# Designing a minibinder for a bacterial DUF3168 domain-containing protein

Target sequence: MIRNVPLTAVQAAVYKALSSNIRGYNVYDDSTPFEDGELVDSRYLVIGETTGKPSSAKRDCPVWEVTVNINAFSNYHGKKELDEMLDDIVQVLTGSAELEQIEIAGYYFHGLEIDMVEAFKEEYEDGTVWQHGVVRVIVKVEQKEM

Starting binder: MSERERRRLERARRIAEKIAKKAEKAGVTPEEVERAIEKLERRVREEPEVDVVSFMPEFAMDLARLAKKKRQ

Predicted structure:
Amino acid sequence: MIRNVPLTAVQAAVYKALSSNIRGYNVYDDSTPFEDGELVDSRYLVIGETTGKPSSAKRDCPVWEVTVNINAFSNYHGKKELDEMLDDIVQVLTGSAELEQIEIAGYYFHGLEIDMVEAFKEEYEDGTVWQHGVVRVIVKVEQKEM
Amino acid sequence: MSERERRRLERARRIAEKIAKKAEKAGVTPEEVERAIEKLERRVREEPEVDVVSFMPEFAMDLARLAKKKRQ
Repeated sequence: MIRNVPLTAVQAAVYKALSSNIRGYNVYDDSTPFEDGELVDSRYLVIGETTGKPSSAKRDCPVWEVTVNINAFSNYHGKKELDEMLDDIVQVLTGSAELEQIEIAGYYFHGLEIDMVEAFKEEYEDGTVWQHGVVRVIVKVEQKEM
Repeated sequence: MSERERRRLERARRIAEKIAKKAEKAGVTPEEVERAIEKLERRVREEPEVDVVSFMPEFAMDLARLAKKKRQ
């Protein structure tokens, strides 16, 4: 029986894994680093939309596939910095030690896979360019017995 | 307007209003904020498959330029 949805728990675990293991730039959850009239970070991550699908669990302990989009932004003129950030995300989330340390409150962690990595350039009206990357991950979790 | 579009616009506005509050403290007027939000909402509607957080750097940069003009 489904009693809880894993979206917040999975998002929090992904946030913790990234923010604890990435150095040199910040990880945000649905926010933007705007302070004192300025966008203060030159590069950062935002954990974006999270969705979930219950899967073939038939009994009291359903399995979920949770999709999490991790957005990387960089104002470096070129792709090098963004590509390094995408590598950081993938290495943190797929490293064997980090996988064993992922705790998701109320759920057993079954695994994480990279579903898609995409990068593109955002050019604005004043000629300013932000590099934007997305890493989409699928996190499989099983509801713990209540 | 679909329920999904409405939810996306509400989420975008919620995030944008937090940024806008900080921009108002930096001297950006409510009228300027509303014009920036209208531009953001147009972007959100035009690209329905894109996560709304993707539009926030542009929105923040628009407000930052306005705030900079207030200091000059």

All structures and binding effects described here are inferred by computation rather than observed in experiments.

## Helix 3 and the loop before it

Problem 1. Predict the direction in which A60I shifts affinity for the target.

Solution. Downward; predicted affinity drops. In binder helix 3, A60 rests against target F34. Isoleucine also reaches target P33 and L39, but binder K22 stops packing against target E35. The extra bulk may displace this target loop. The starting design remains the running best.

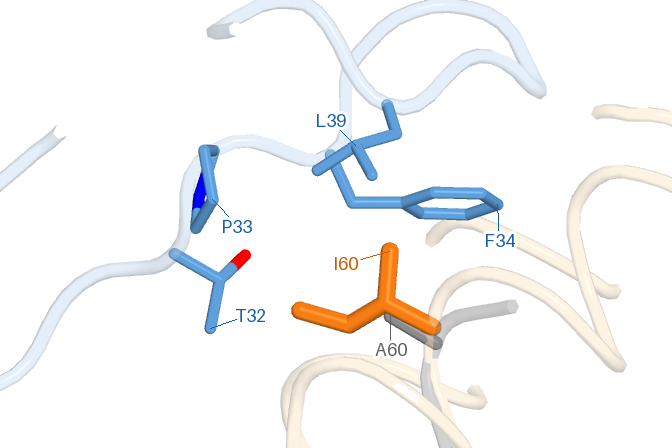
A60I beside target T32, P33, F34 and L39, with the old side chain gray, the new one orange and target residues blue. Throughout, dashed lines are the polar contacts of just the one model drawn; some don't hold up in repeat predictions, and the text doesn't count them.

Problem 2. Evaluate how D51I+L63Y+A64Q affects the binder compared with the running best.

Solution. It is predicted to underperform badly. Binder loop residue D51 originally lies against target G48 and E49 and hydrogen-bonds to the E49 backbone. In helix 3, L63 packs against target F34, while A64 grazes the same target loop. The candidate cannot be placed reliably, so its contacts are unknown and no single mutation takes the blame.

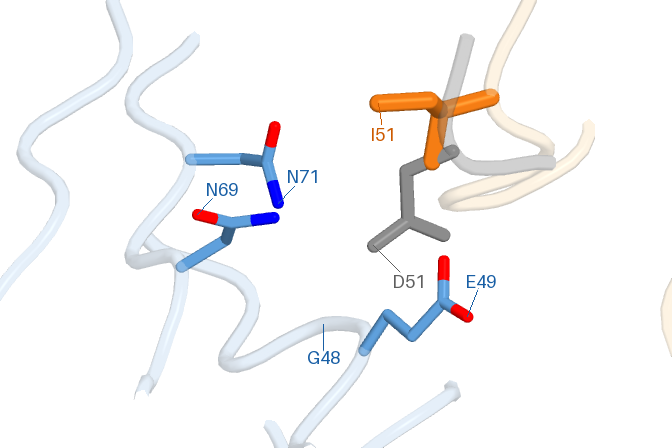
D51I, overlaid on the earlier design's pose, with target G48, E49, N69 and N71.

Problem 3. Gain, loss or no change from M61L?

Solution. A large predicted gain. M61 in binder helix 3 contacts target L39 and T128. Leucine keeps L39 and exchanges T128 for target Y124 and W130. Its branched, less flexible side chain plausibly fits these aromatic rings better. M61L joins the running best.

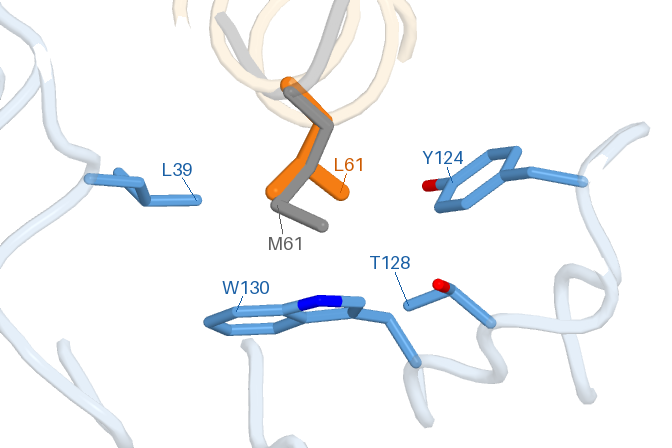
M61L with target L39, Y124, T128 and W130.

Problem 4. If we introduce P57F, should we expect the binder to improve?

Solution. Yes, improvement is expected. P57 in binder helix 3 packs only against target F73, whereas phenylalanine spans target L39, F73 and W130, probably filling out a hydrophobic patch. Binder R8 and R11 also gain salt bridges to target E49 and D29, respectively, although binder E58, A60 and R71 lose contacts. The running best now carries M61L+P57F.

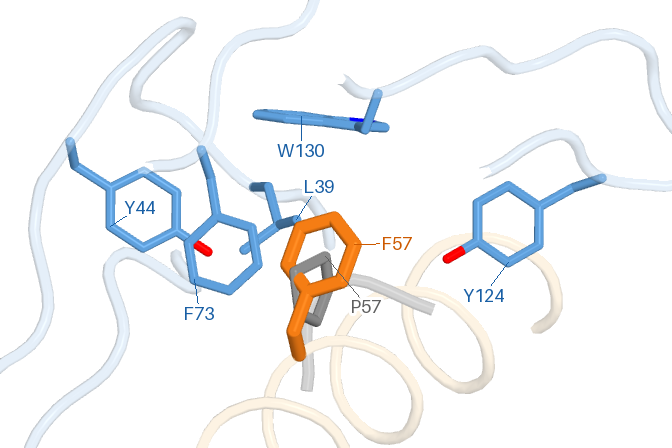
P57F with target L39, Y44, F73, Y124 and W130.

## Around target F34, L39 and F73

Problem 5. Characterise the effect of A23I on binding.

Solution. Strongly unfavourable, by prediction. At this helix 1 position, both alanine and isoleucine touch target F34. Binder R11 loses its salt bridge to target D29, while binder K18 gains one to target D30. These contacts hardly explain so large a decline; the site may lack room for a branched side chain.

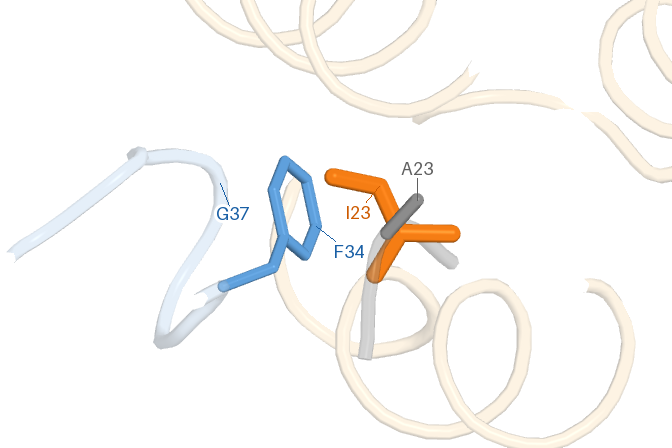
A23I with target F34 and G37.

Problem 6. In what direction, if any, does E34R+F57P+L61A move binding?

Solution. Predicted binding moves sharply downward. Binder position 34, in helix 2, makes no lasting target contact in either form. Proline at 57 gives up target L39 and W130, and alanine at 61 also loses L39. Thinner hydrophobic packing is the likely cause, though the mutations are not separated here.

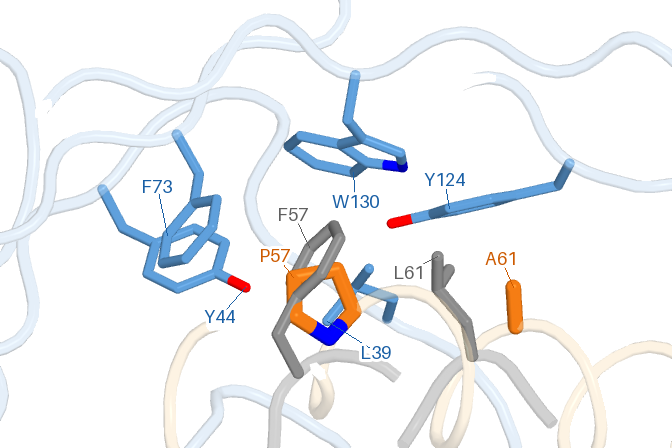
F57P+L61A with target L39, Y44, F73, Y124 and W130.

Problem 7. Predict which way R8K+V53S+L63V shifts affinity.

Solution. Downward; modelled affinity falls steeply. In helix 1, K8 preserves the salt bridge to target E49. In helix 3, V63 still meets target F34, while S53 keeps target V46 but loses N71 and F73. Smaller side chains at 53 and 63 may loosen the fit, but their shares are unknown.

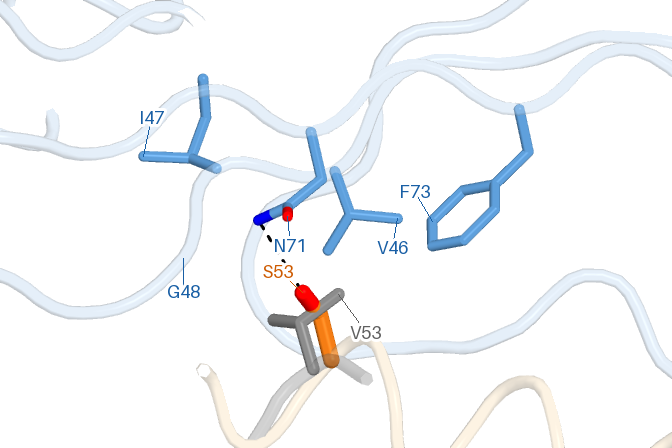
V53S with target V46, I47, G48, N71 and F73.

Problem 8. Evaluate L61F against the running best.

Solution. It probably underperforms. Phenylalanine retains leucine's contacts with target L39 and Y124 and adds T128, so lost packing is not the explanation. Since methionine also fares worse than leucine, shape seems to matter more than reach at binder position 61.

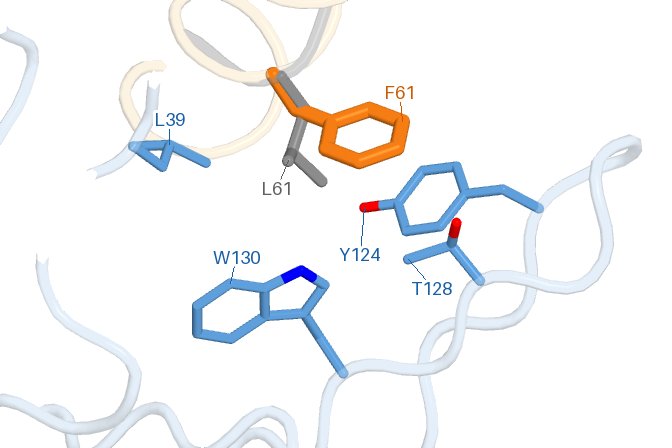
L61F with target L39, Y124, T128 and W130.

Problem 9. Gain, loss or no change from F57E?

Solution. A predicted loss. Glutamate still touches target F73 and W130 but no longer L39. It also brings a negative charge into a hydrophobic patch and close to target E122, both probably costly.

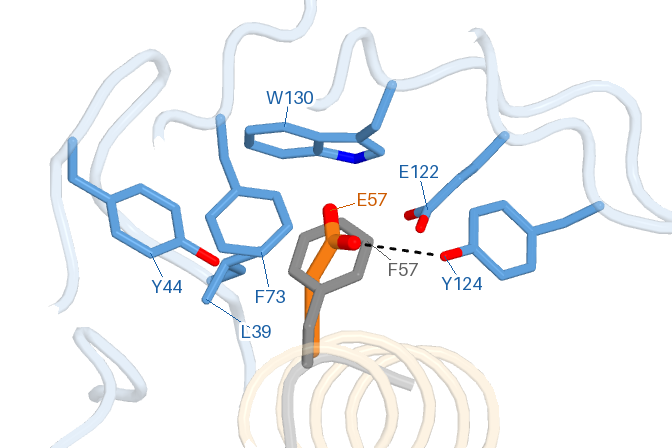
F57E with target L39, F73, E122 and W130.

## Polar contacts along the target's loops and strands

Problem 10. If we introduce R11K+R65G+R71L, should we expect improvement?

Solution. No, expect a decline. R11 in binder helix 1 forms salt bridges with target D29 and D30 and hydrogen bonds to the D29 and I47 backbones; lysine only brushes the surface. In helix 3, R65G removes packing against target Y124 and a salt bridge to target D126, while R71L removes only glancing contacts. The lost charge pairs probably matter, in unknown proportions.

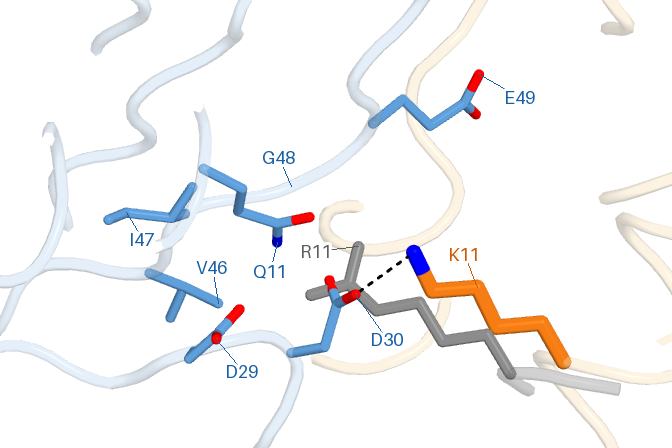
R11K with target D29, D30, I47 and G48.

Problem 11. Characterise the effect of S54T on binding.

Solution. Neutral: predicted binding is about the same. S54 in binder helix 3 scarcely reaches target H132. Threonine packs against it, but the added methyl group apparently contributes little. The running best keeps serine.

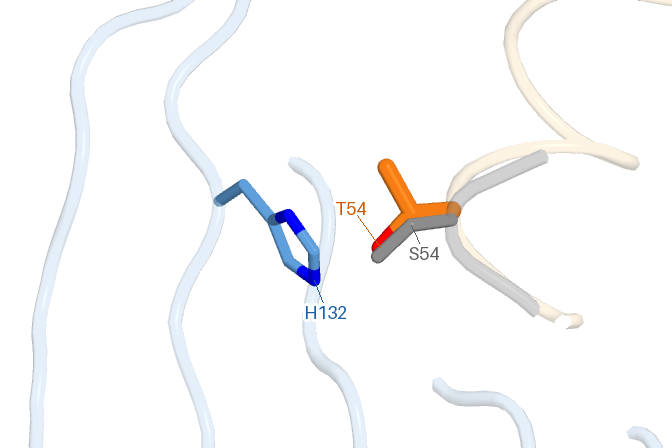
S54T with target H132.

Problem 12. In what direction, if any, does D51H move binding?

Solution. Far downward, in the prediction. Although binder D51 sits near the like-charged target E49, it hydrogen-bonds to that residue's backbone and to target N69. Histidine loses these bonds, merely skimming target N69 and V134, and binder R4 and R8 lose their salt bridges to E49. Aspartate's anchoring role appears to outweigh the repulsion.

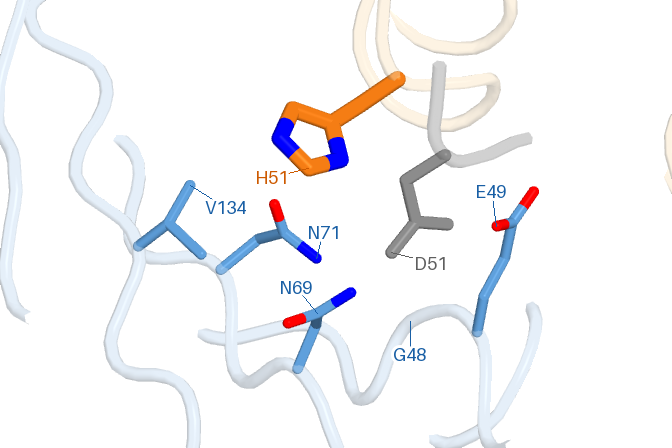
D51H with target G48, E49, N69, N71 and V134.

## The binding faces of helices 1 and 3

Problem 13. Predict the direction in which I15K+A36G+L61P shifts affinity.

Solution. Downward; a large drop is predicted. Binder I15 in helix 1 normally touches target D30, L61 touches target L39 and Y124, and A36 in helix 2 has no persistent target partner. No trustworthy arrangement emerges for the candidate. Proline may break helix 3 and glycine may weaken helix 2, but neither effect is isolated.

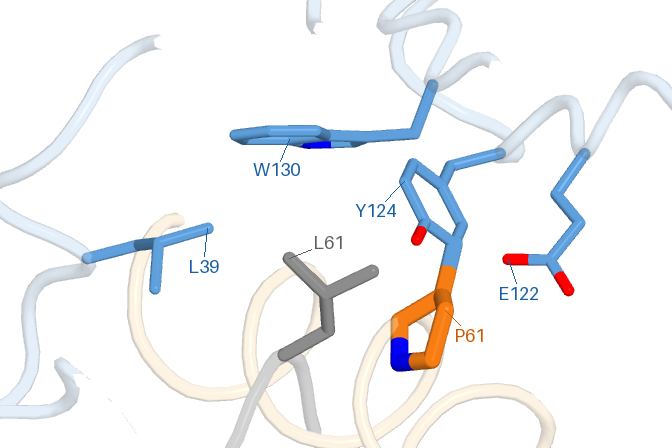
L61P with target L39, E122, Y124 and W130.

Problem 14. Evaluate how A23S+F57I+L63T compares with the running best.

Solution. It probably falls short. Binder I57 retains target L39, F73 and W130, and T63 retains target F34, but S23 hardly meets that ring. Binder K22 trades its hydrogen bond to the F34 backbone for one to target G37. More polar surroundings may suit F34 poorly, although the smaller residue at 57 could also contribute.

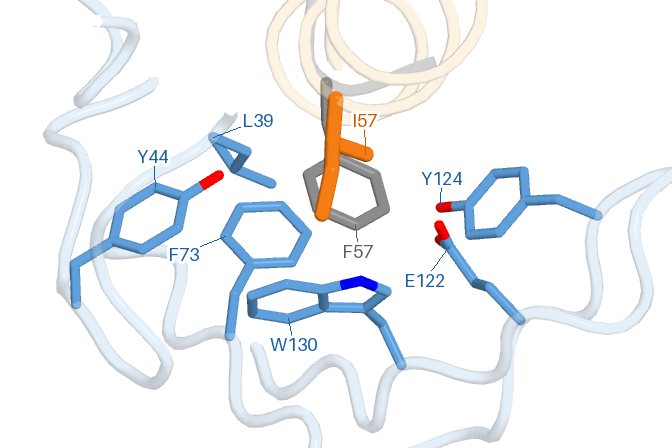
F57I with target L39, Y44, F73 and W130.

Problem 15. Gain, loss or no change from I15R?

Solution. A loss is expected. Arginine replaces isoleucine's packing against target D30 with a salt bridge. However, binder R11, one helical turn away, loses its bridges to target D29 and D30 and its bond to the D29 backbone. The new arginine seems to displace a better-connected neighbour.

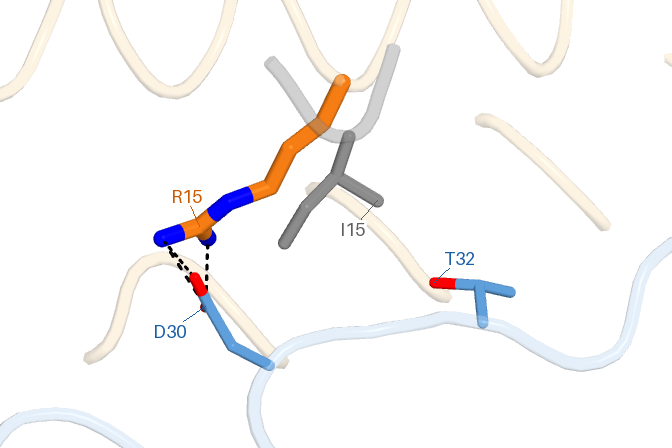
I15R with target D30 and T32.

Problem 16. If we introduce L63R, should we expect the binder to improve?

Solution. No, expect a severe decline. Binder L63 lies against target F34, and with arginine there the complex cannot be modelled with confidence. A long, charged side chain probably disrupts the nonpolar packing around that ring.

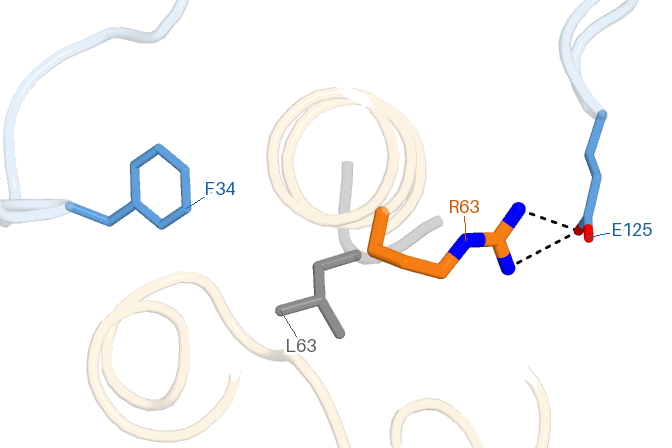
L63R with target F34 and E125.

Problem 17. Characterise the effect of R11H on binding.

Solution. Unfavourable: predicted binding suffers greatly. Histidine offers just a hydrogen bond to target D30 in place of arginine's salt bridges and backbone bonds. It is shorter and mostly uncharged. Lysine also misses these contacts, suggesting that binder position 11 needs arginine's reach and multiple hydrogen-bond donors as well as its charge.

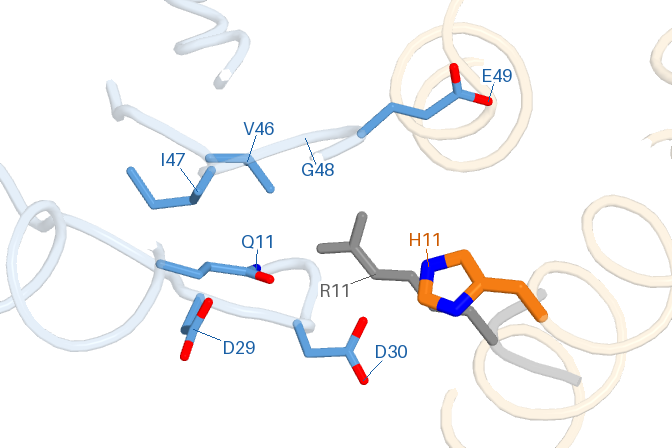
R11H with target D29, D30, I47 and G48.

Problem 18. In what direction, if any, does I19L move binding?

Solution. Predicted binding stays roughly put. At this helix 1 position, both isomers pack against target T32 and F34, apparently equally well. The running best keeps isoleucine.

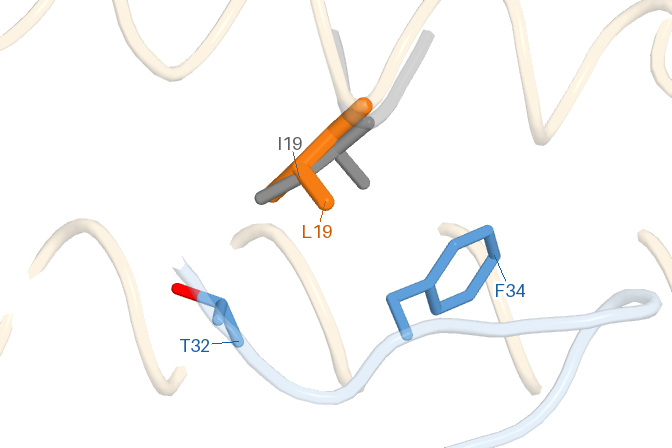
I19L with target T32 and F34.

Problem 19. Predict the direction in which V53Q+S54M+M56V shifts affinity.

Solution. Upward; predicted affinity rises. In binder helix 3, Q53 keeps target V46 and trades packing against target N71 and F73 for a hydrogen bond to the target I47 backbone. M54 settles against target F73, E122 and H132, where serine only grazed H132. V56 lightly brushes target T32, whereas M56 had no regular contact. Longer side chains at 53 and 54 plausibly help, but the credit belongs to the set, and all three are kept.

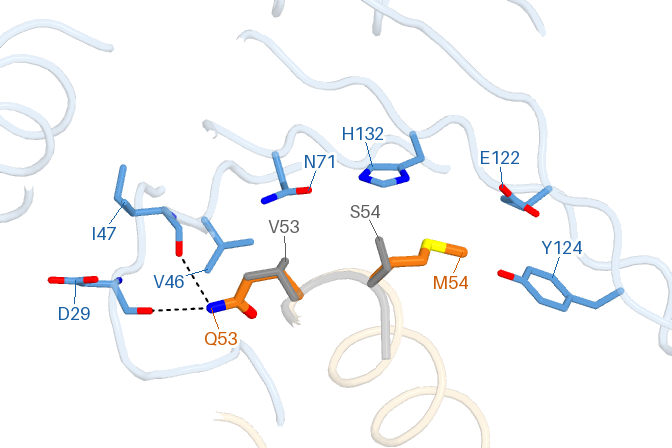
V53Q+S54M with target V46, I47, N71, E122 and H132.

## The whole interface

The best design overall carries V53Q+S54M+M56V+P57F+L61 in place of the starting residues, the leucine coming from M61L. It is predicted to bind far better than the start, with a confidently modelled interface.

Final binder: MSERERRRLERARRIAEKIAKKAEKAGVTPEEVERAIEKLERRVREEPEVDVQMFVFEFALDLARLAKKKRQ

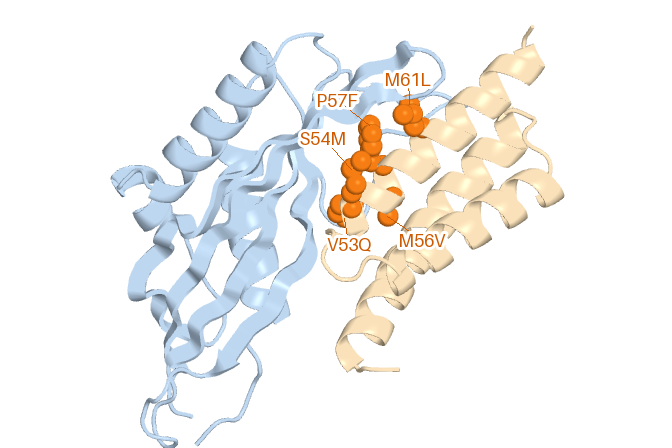
The final complex, with the target pale blue, the binder pale orange and side chains that differ from the start as orange spheres.

The predictions favour a hydrophobic centre on binder helix 3, with phenylalanine at 57 and leucine at 61 covering target L39, F73, Y124 and W130. Around target F34, they favour small alanines at binder positions 23 and 60, leucine at 63, and either isoleucine or leucine at 19.

Among polar contacts, they favour binder R11 facing target D29 and D30, and binder D51 hydrogen-bonding to the target's strands. Binder Q53, M54 and V56 are supported as a group.

They disfavour extra bulk at binder positions 23, 60 and 61, a negative charge at 57, a positive one at 63, and a competing arginine at 15. An added contact seems worthwhile only when it fits without disturbing the main anchors.